# Designing a minibinder against a FaeA-like protein

The target is a FaeA-like protein from Halobacteria, possibly a single domain of it.

Target sequence: MEQTSGDVTHPEEDYLDAVRAHAPASTKEVADAVGVTRQGADYRLRQMESDGEVESKMVGNSLVWMIIDDE

The starting design is an 86-residue minibinder: SEEKLREIARIYLEKYEEVKNKSVSEQIKEMSKFWDEYEDDIGAVLSEAMKILGAKPPPVAEGMSEDEVFEQTMDFQVKLLEKYLA

Structure prediction before any mutation:
Amino acid sequence: MEQTSGDVTHPEEDYLDAVRAHAPASTKEVADAVGVTRQGADYRLRQMESDGEVESKMVGNSLVWMIIDDE
Amino acid sequence: SEEKLREIARIYLEKYEEVKNKSVSEQIKEMSKFWDEYEDDIGAVLSEAMKILGAKPPPVAEGMSEDEVFEQTMDFQVKLLEKYLA
């Protein structure tokens, strides 16, 4: 709902900041923080997970996101 | 359950068939409402399908518009779920 058509997509750093602020962060929390739809956040977070920047875990029926620490 | 995840996958594909001929802006709004209605269930379906099929979403290229990202997203998700249900 917050997302507007035609805008340039948000940089990955916005998503990383959202995950850091809410970790373990739900997809909804990330979407709200960045200002995108749940679908948009879900896609970007999964792409970032495949790149090794975040990881996910199922807690109950909800997927939560965390930053992967380099150490 | 697995049967519930497959049913939700079918409903997701049907929803997209209903909206795909509308403008991208309207498709985004409709799909966003659908995601909100199903809460965490769509994410769970995608996680299961990606795990079983060994799939990962293509990267978002620098400078893509939100409309372009949405189109890339739907292409990935539709193909993924079609394979999941096959």

The binder sits against a helical stretch of the target running from Arg38 to Ser50. Its second helix faces target Arg38, Asp42 and Arg46, the following loop lies across Tyr43, Arg44 and Gln47, and its third helix meets Gln39, Tyr43 and the target's N-terminal loop.

All structures and outcomes here are computed, and none has been measured. Each variant is made from, and compared with, the best design so far, called the reference. Changes are always to the binder.

## E18S + M50I

Binder Glu18, in the first helix, has no steady target contact, while Met50, in the second, rests on target Arg46. The variant ranks level with the reference and is not kept. Ile50 also rests on Arg46, suggesting that either hydrophobic side chain can cover this arginine.

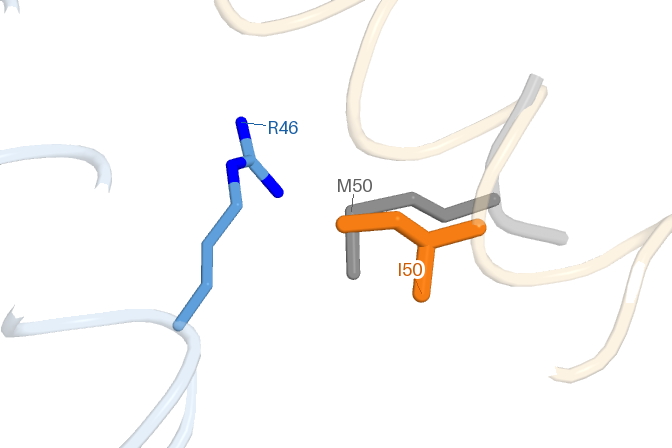
M50I beside target Arg46, with the old side chain gray, the new one orange and the target's residues blue. Dashes in these pictures mark polar contacts in a single prediction; some don't hold up in repeat predictions, and the text doesn't count them.

## E39G + D67E + M74Q

Binder Glu39 has a backbone hydrogen bond with target Arg38. In the third helix, Asp67 touches target Ser5 and Met74 grazes target Gln39. The score is essentially unchanged, so the reference stays. Gln74 gains a hydrogen bond to Gln39, but Gly39 only brushes Arg38 and Glu67 loses contact. Gains and losses may cancel.

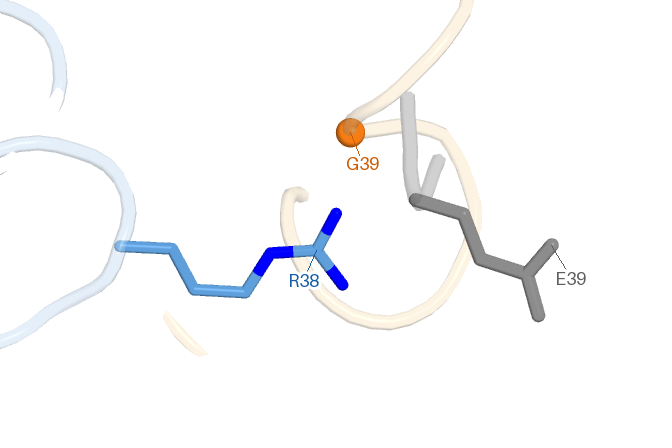
E39G next to target Arg38.

## D40Q + P57L

Binder Asp40 hydrogen-bonds to target Ser62, and Pro57, in the loop, lies against target Tyr43, Arg46 and Gln47. This variant ranks lower. Leu57 keeps the proline's partners, but Gln40 has no steady contact and the binder shifts position. Losing either the acid or the proline's rigidity could be responsible.

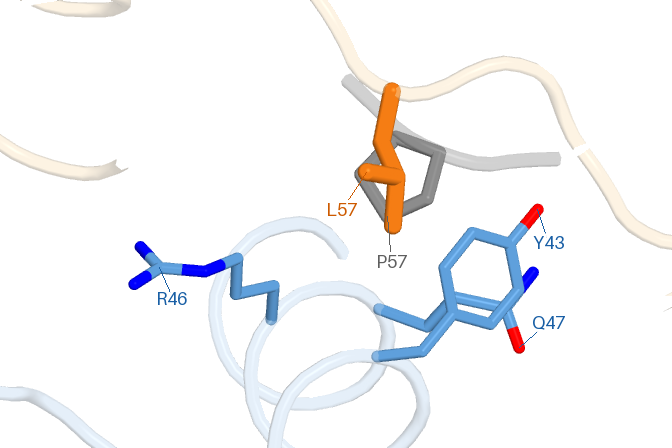
P57L among target Tyr43, Arg46 and Gln47.

## S47A + D67S + F76Y

Binder Ser47 hydrogen-bonds to target Arg46, Asp67 touches target Ser5, and Phe76 leans on target Tyr43. Predicted binding is weaker. Tyr76 still meets Tyr43, but Ser67 loses contact and Ala47 has no hydroxyl to offer Arg46. That missing bond is one plausible cost among the changes.

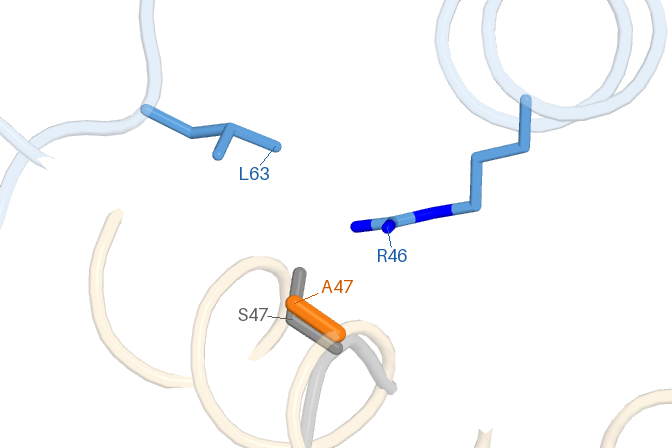
S47A with target Arg46 and Leu63.

## Q72T + T73L

In the binder's third helix, Gln72 hydrogen-bonds to target Tyr43, and Thr73 sits against target Gln39 and Tyr43. The pair scores below the reference. Leu73 keeps both neighbours, whereas Thr72 hardly reaches the tyrosine. Threonine is probably too short for the glutamine's bond, though the bulkier leucine may also matter.

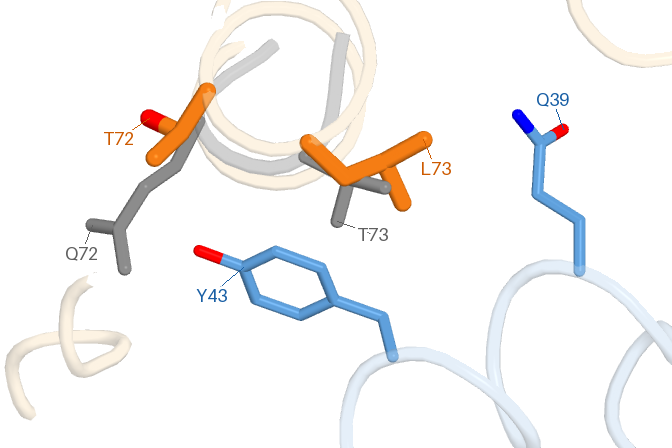
Q72T + T73L facing target Gln39 and Tyr43.

## G43E + P58K + A61K

Binder Gly43, in the second helix, has a backbone hydrogen bond with target Arg46. In the loop, Pro58 has one with target Tyr43, and Ala61 makes no steady contact. The variant ranks higher and becomes the reference.

Both backbone bonds survive, and Lys61 gains no steady partner. Glu43 adds a salt bridge to target Arg38 and a hydrogen bond to the backbone of target Leu63. These likely outweigh its closeness to the like-charged target Asp42, although the lysines may contribute too.

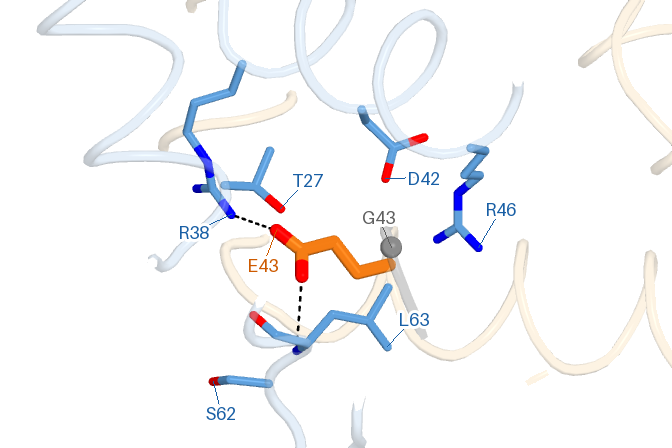
G43E surrounded by target Thr27, Arg38, Asp42, Arg46, Ser62 and Leu63.

## I28L + E43K + V60A

Binder Ile28 grazes target Thr37, Glu43 pairs with target Arg38, and Val60 lies on target Tyr43 and Arg44. The variant ranks far lower, with no reliable placement on the target. A positive lysine between target Arg38 and Arg46 would be expected to meet repulsion, and the smaller Ala60 would offer less surface for packing.

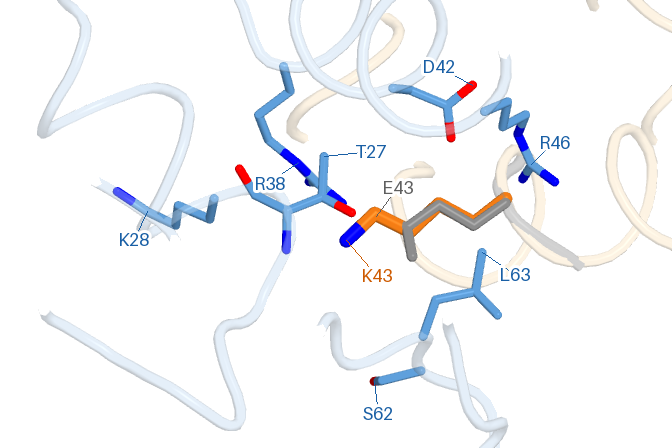
E43K laid onto the reference pose, near target Arg38, Asp42 and Arg46.

## E43Y + P57V

Binder Glu43 holds the salt bridge to target Arg38, and Pro57 nestles against target Tyr43, Arg46 and Gln47. Predicted binding is much weaker, and no trustworthy pose emerges. Tyrosine is bulky and uncharged, while valine frees a backbone that proline restrains. Either could unsettle the interface.

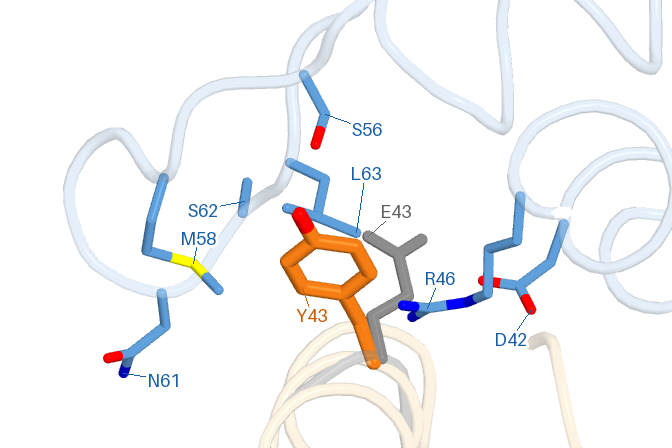
E43Y laid onto the reference pose, near target Asp42, Arg46, Met58 and Leu63.

## P59A + V69A

Binder Pro59, in the loop, only skims target Gln47, and Val69, in the third helix, touches target Thr9. The score falls far below the reference, and the binder's position becomes uncertain. A looser loop or poorer packing around the third helix might explain this, but the variant cannot separate them.

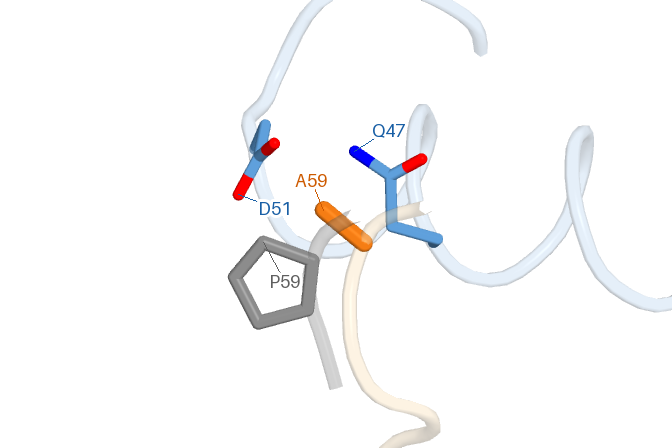
P59A laid onto the reference pose, beside target Gln47 and Asp51.

## L46Y + P57N

Binder Leu46 lightly touches target Asp42 and Arg46, while Pro57 fits against target Tyr43, Arg46 and Gln47. The result ranks lower. Tyr46 makes little contact, and Asn57 bonds to the Tyr43 backbone but leaves Arg46. Binder Glu43 also loses its bond to target Leu63. The new hydrogen bond apparently fails to repay the losses.

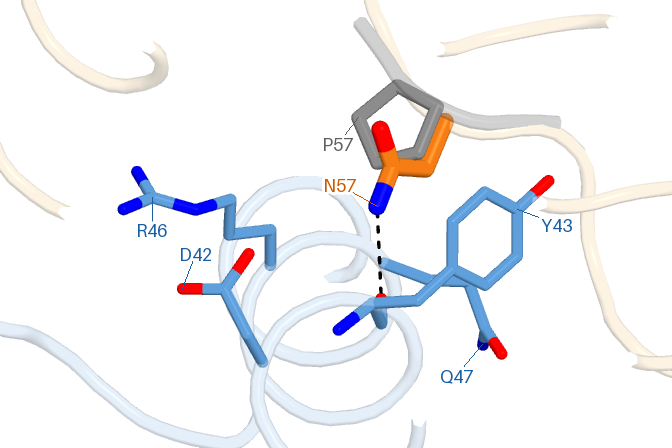
P57N with target Asp42, Tyr43, Arg46 and Gln47.

## E39G + P59A

Binder Glu39 has its backbone bond with target Arg38, and Pro59 skims target Gln47. This variant scores above the reference and replaces it.

Gly39 barely meets Arg38, but Ala59 now settles on Gln47, and binder Glu43 packs against target Thr27 and Leu63. The smaller residues may allow a closer fit, though neither is tested alone. Since P59A is tolerated here, V69A becomes the likelier cause of the drop with P59A + V69A.

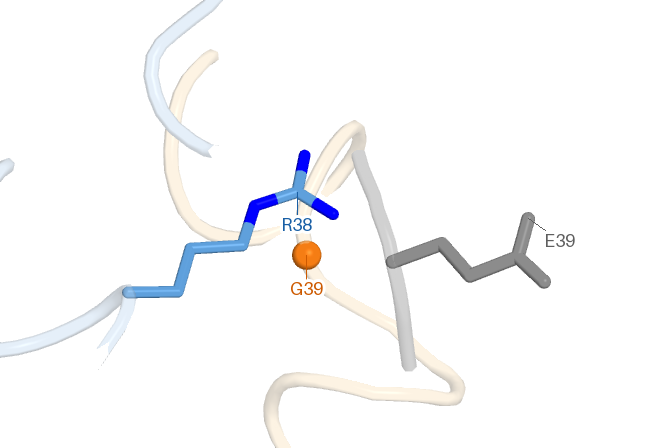
E39G alongside target Arg38.

## K58E + E66V + F70W

Binder Lys58 has a backbone bond with target Tyr43. In the third helix, Glu66 touches target Val8 and Phe70 covers target Gln39. The variant ranks far lower and cannot be placed with confidence. Tryptophan may crowd Gln39, but the loop's charge reversal and the loss of Glu66 are also candidates.

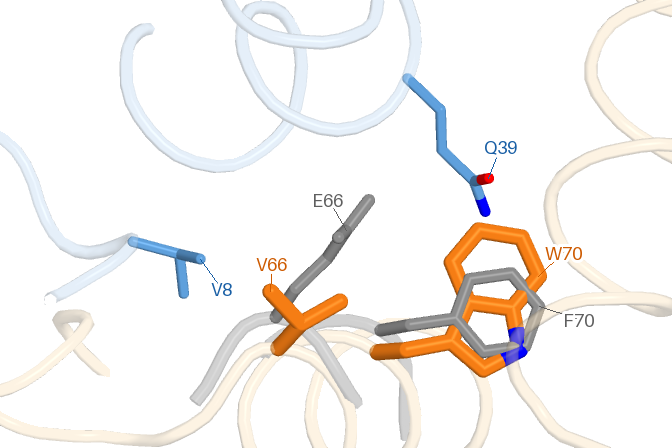
E66V + F70W laid onto the reference pose, near target Val8 and Gln39.

## K56I + Q77M

Binder Lys56, in the loop, rests on target Ser50, and Gln77, in the third helix, hydrogen-bonds to target Gln39. Predicted binding weakens sharply, leaving no dependable pose. Both replacements are hydrophobic, and methionine cannot reproduce the amide's bond, so lost polar character is a reasonable explanation.

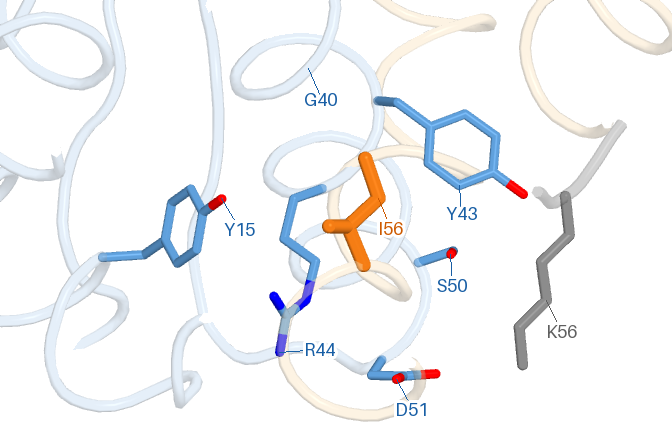
K56I laid onto the reference pose, with target Tyr43, Arg44, Ser50 and Asp51.

## E66Y + T73I

Binder Glu66 touches target Val8, and Thr73 is tucked against target Gln39 and Tyr43. The pair scores far below the reference, without a well-defined complex. Isoleucine, like leucine earlier, may be too large or too nonpolar for position 73, although the aromatic ring at 66 could share the blame.

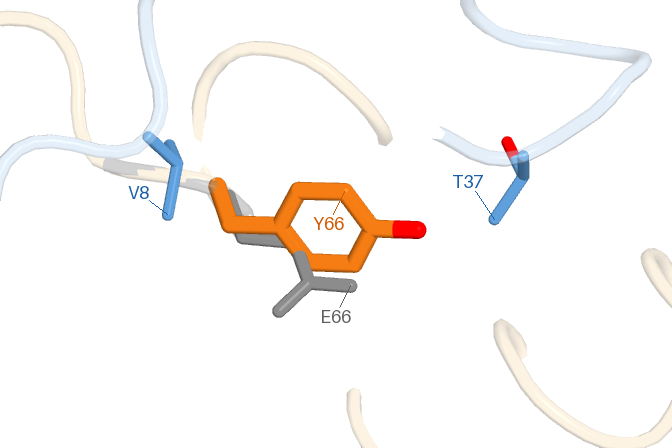
E66Y laid onto the reference pose, near target Val8 and Thr37.

## E43D + L46H + E66F

Binder Glu43 now hydrogen-bonds to target Thr27 as well as pairing with Arg38. Leu46 grazes target Asp42 and Arg46, and Glu66 touches target Val8. The ranking drops steeply, and the pose is unresolved. Aspartate keeps the charge but is shorter, so it might miss the glutamate's partners while remaining near Asp42. The accompanying changes leave that uncertain.

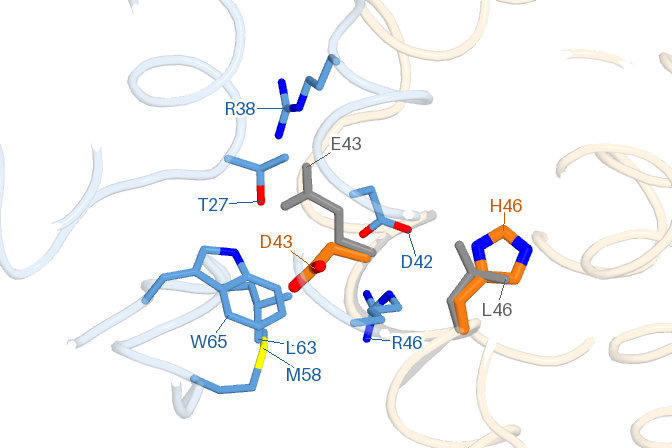
E43D + L46H laid onto the reference pose, near target Thr27, Arg38, Asp42 and Arg46.

## E43N + S47Q

Binder Glu43 links target Thr27 and Arg38, and Ser47 hydrogen-bonds to target Arg46. This variant ranks much lower. Gln47 keeps the Arg46 bond and adds one to target Ser56. Asn43 retains the backbone bond and touches target Leu63, but loses Thr27 and the salt bridge, which is probably the larger effect.

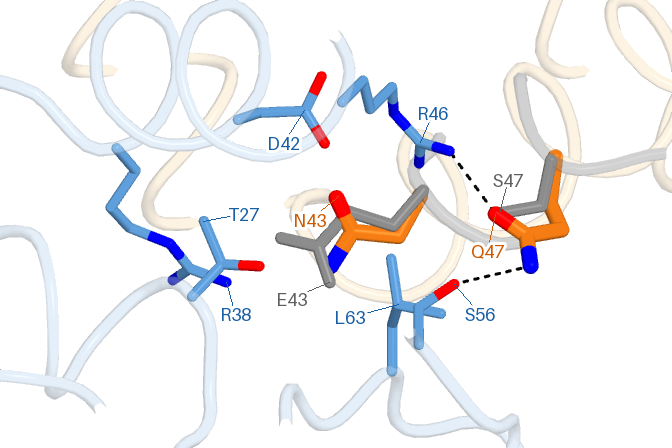
E43N + S47Q with target Thr27, Arg38, Asp42, Arg46, Ser56 and Leu63.

## E43N + M50W

Binder Glu43 engages target Thr27 and Arg38, while Met50 covers target Arg46. Predicted binding is far weaker. Trp50 spreads across target Arg46, Glu49 and Ser50, and Asn43 bonds to target Asp42, but the links to Thr27 and Arg38 are gone. Large drops with different partner changes point to E43N as the shared cause.

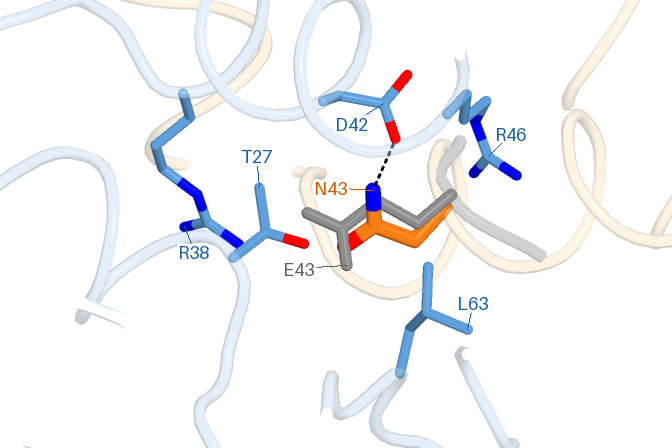
E43N among target Thr27, Arg38, Asp42, Arg46 and Leu63.

## L46Y + E62K

Binder Leu46 brushes target Asp42 and Arg46, and Glu62, in the loop, skims target Thr9. The variant scores below the reference. Tyr46 packs against Arg46 and Lys62 has no steady contact, while binder Glu43 comes away from target Leu63. Both L46Y variants disturb that pairing, hinting that the ring interferes with the nearby glutamate.

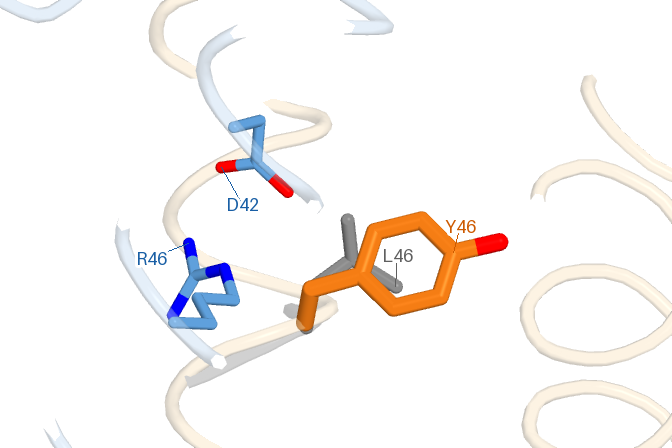
L46Y beside target Asp42 and Arg46.

## W35Y + P57Y + K61Q

Binder Trp35, in the second helix, spans target Arg38, Gln39 and Asp42. Pro57 lies against target Tyr43, Arg46 and Gln47, and Lys61 grazes target Thr9. The variant ranks far lower, with no convincing pose. Tyrosine may cover too little at 35 and be too bulky for the proline's niche at 57.

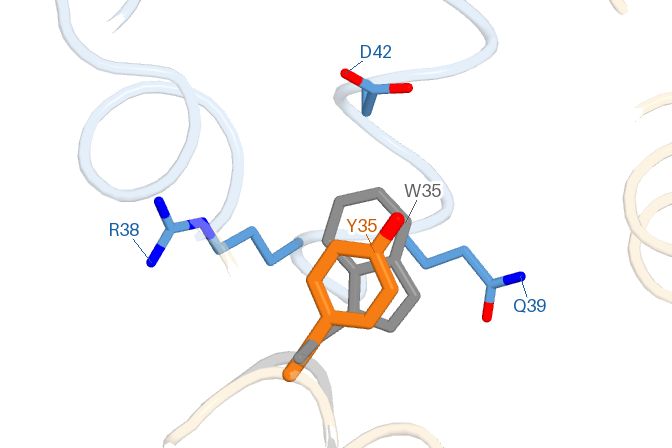
W35Y laid onto the reference pose, facing target Arg38, Gln39 and Asp42.

## The best design

The best design carries G43E + P58K + A61K together with E39G + P59A. It ranks far above the start, and its interface is predicted with confidence.

Final sequence: SEEKLREIARIYLEKYEEVKNKSVSEQIKEMSKFWDEYGDDIEAVLSEAMKILGAKPKAVKEGMSEDEVFEQTMDFQVKLLEKYLA

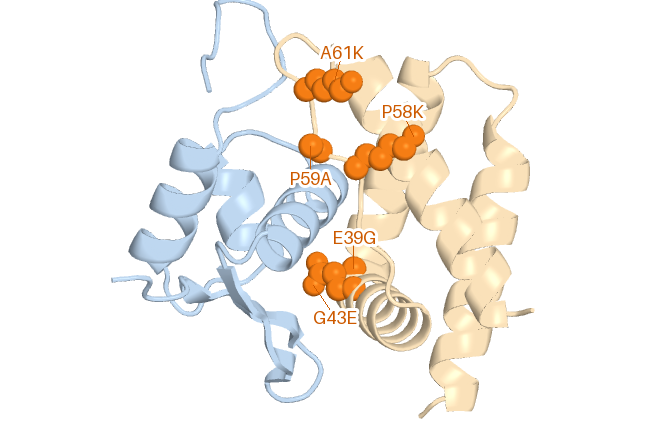
The whole final complex, with the target pale blue, the binder pale orange and side chains that differ from the start as orange spheres.

## What this target wants from a binder

The predictions favor a long acidic side chain at binder position 43. Glutamate there reaches target Arg38, Thr27 and Leu63, and every variant replacing it, even with aspartate, ranks far lower. Binder Asp40 also pairs with Arg38 in the final design, and Ser47 gives target Arg46 a hydrogen-bonding partner.

Around target Gln39 and Tyr43, the predictions favor packing edged with polar bonds. Binder Trp35, Val60, Phe70, Thr73 and Phe76 supply the packing, while Tyr12, Gln72 and Gln77 supply hydrogen bonds. The binder's loop does best with proline at 57 and accepts alanine at 59. Position 50 appears to take either methionine or isoleucine.

Changes to approach warily include tyrosine at binder position 46, hydrophobic residues at 66, larger ones at 73, and trimming Val69. Because every variant combines changes, these single-position lessons remain inferences. Added contacts are no guarantee either: in these predictions, neither Gln47 nor Trp50 in the binder makes up for losing Glu43.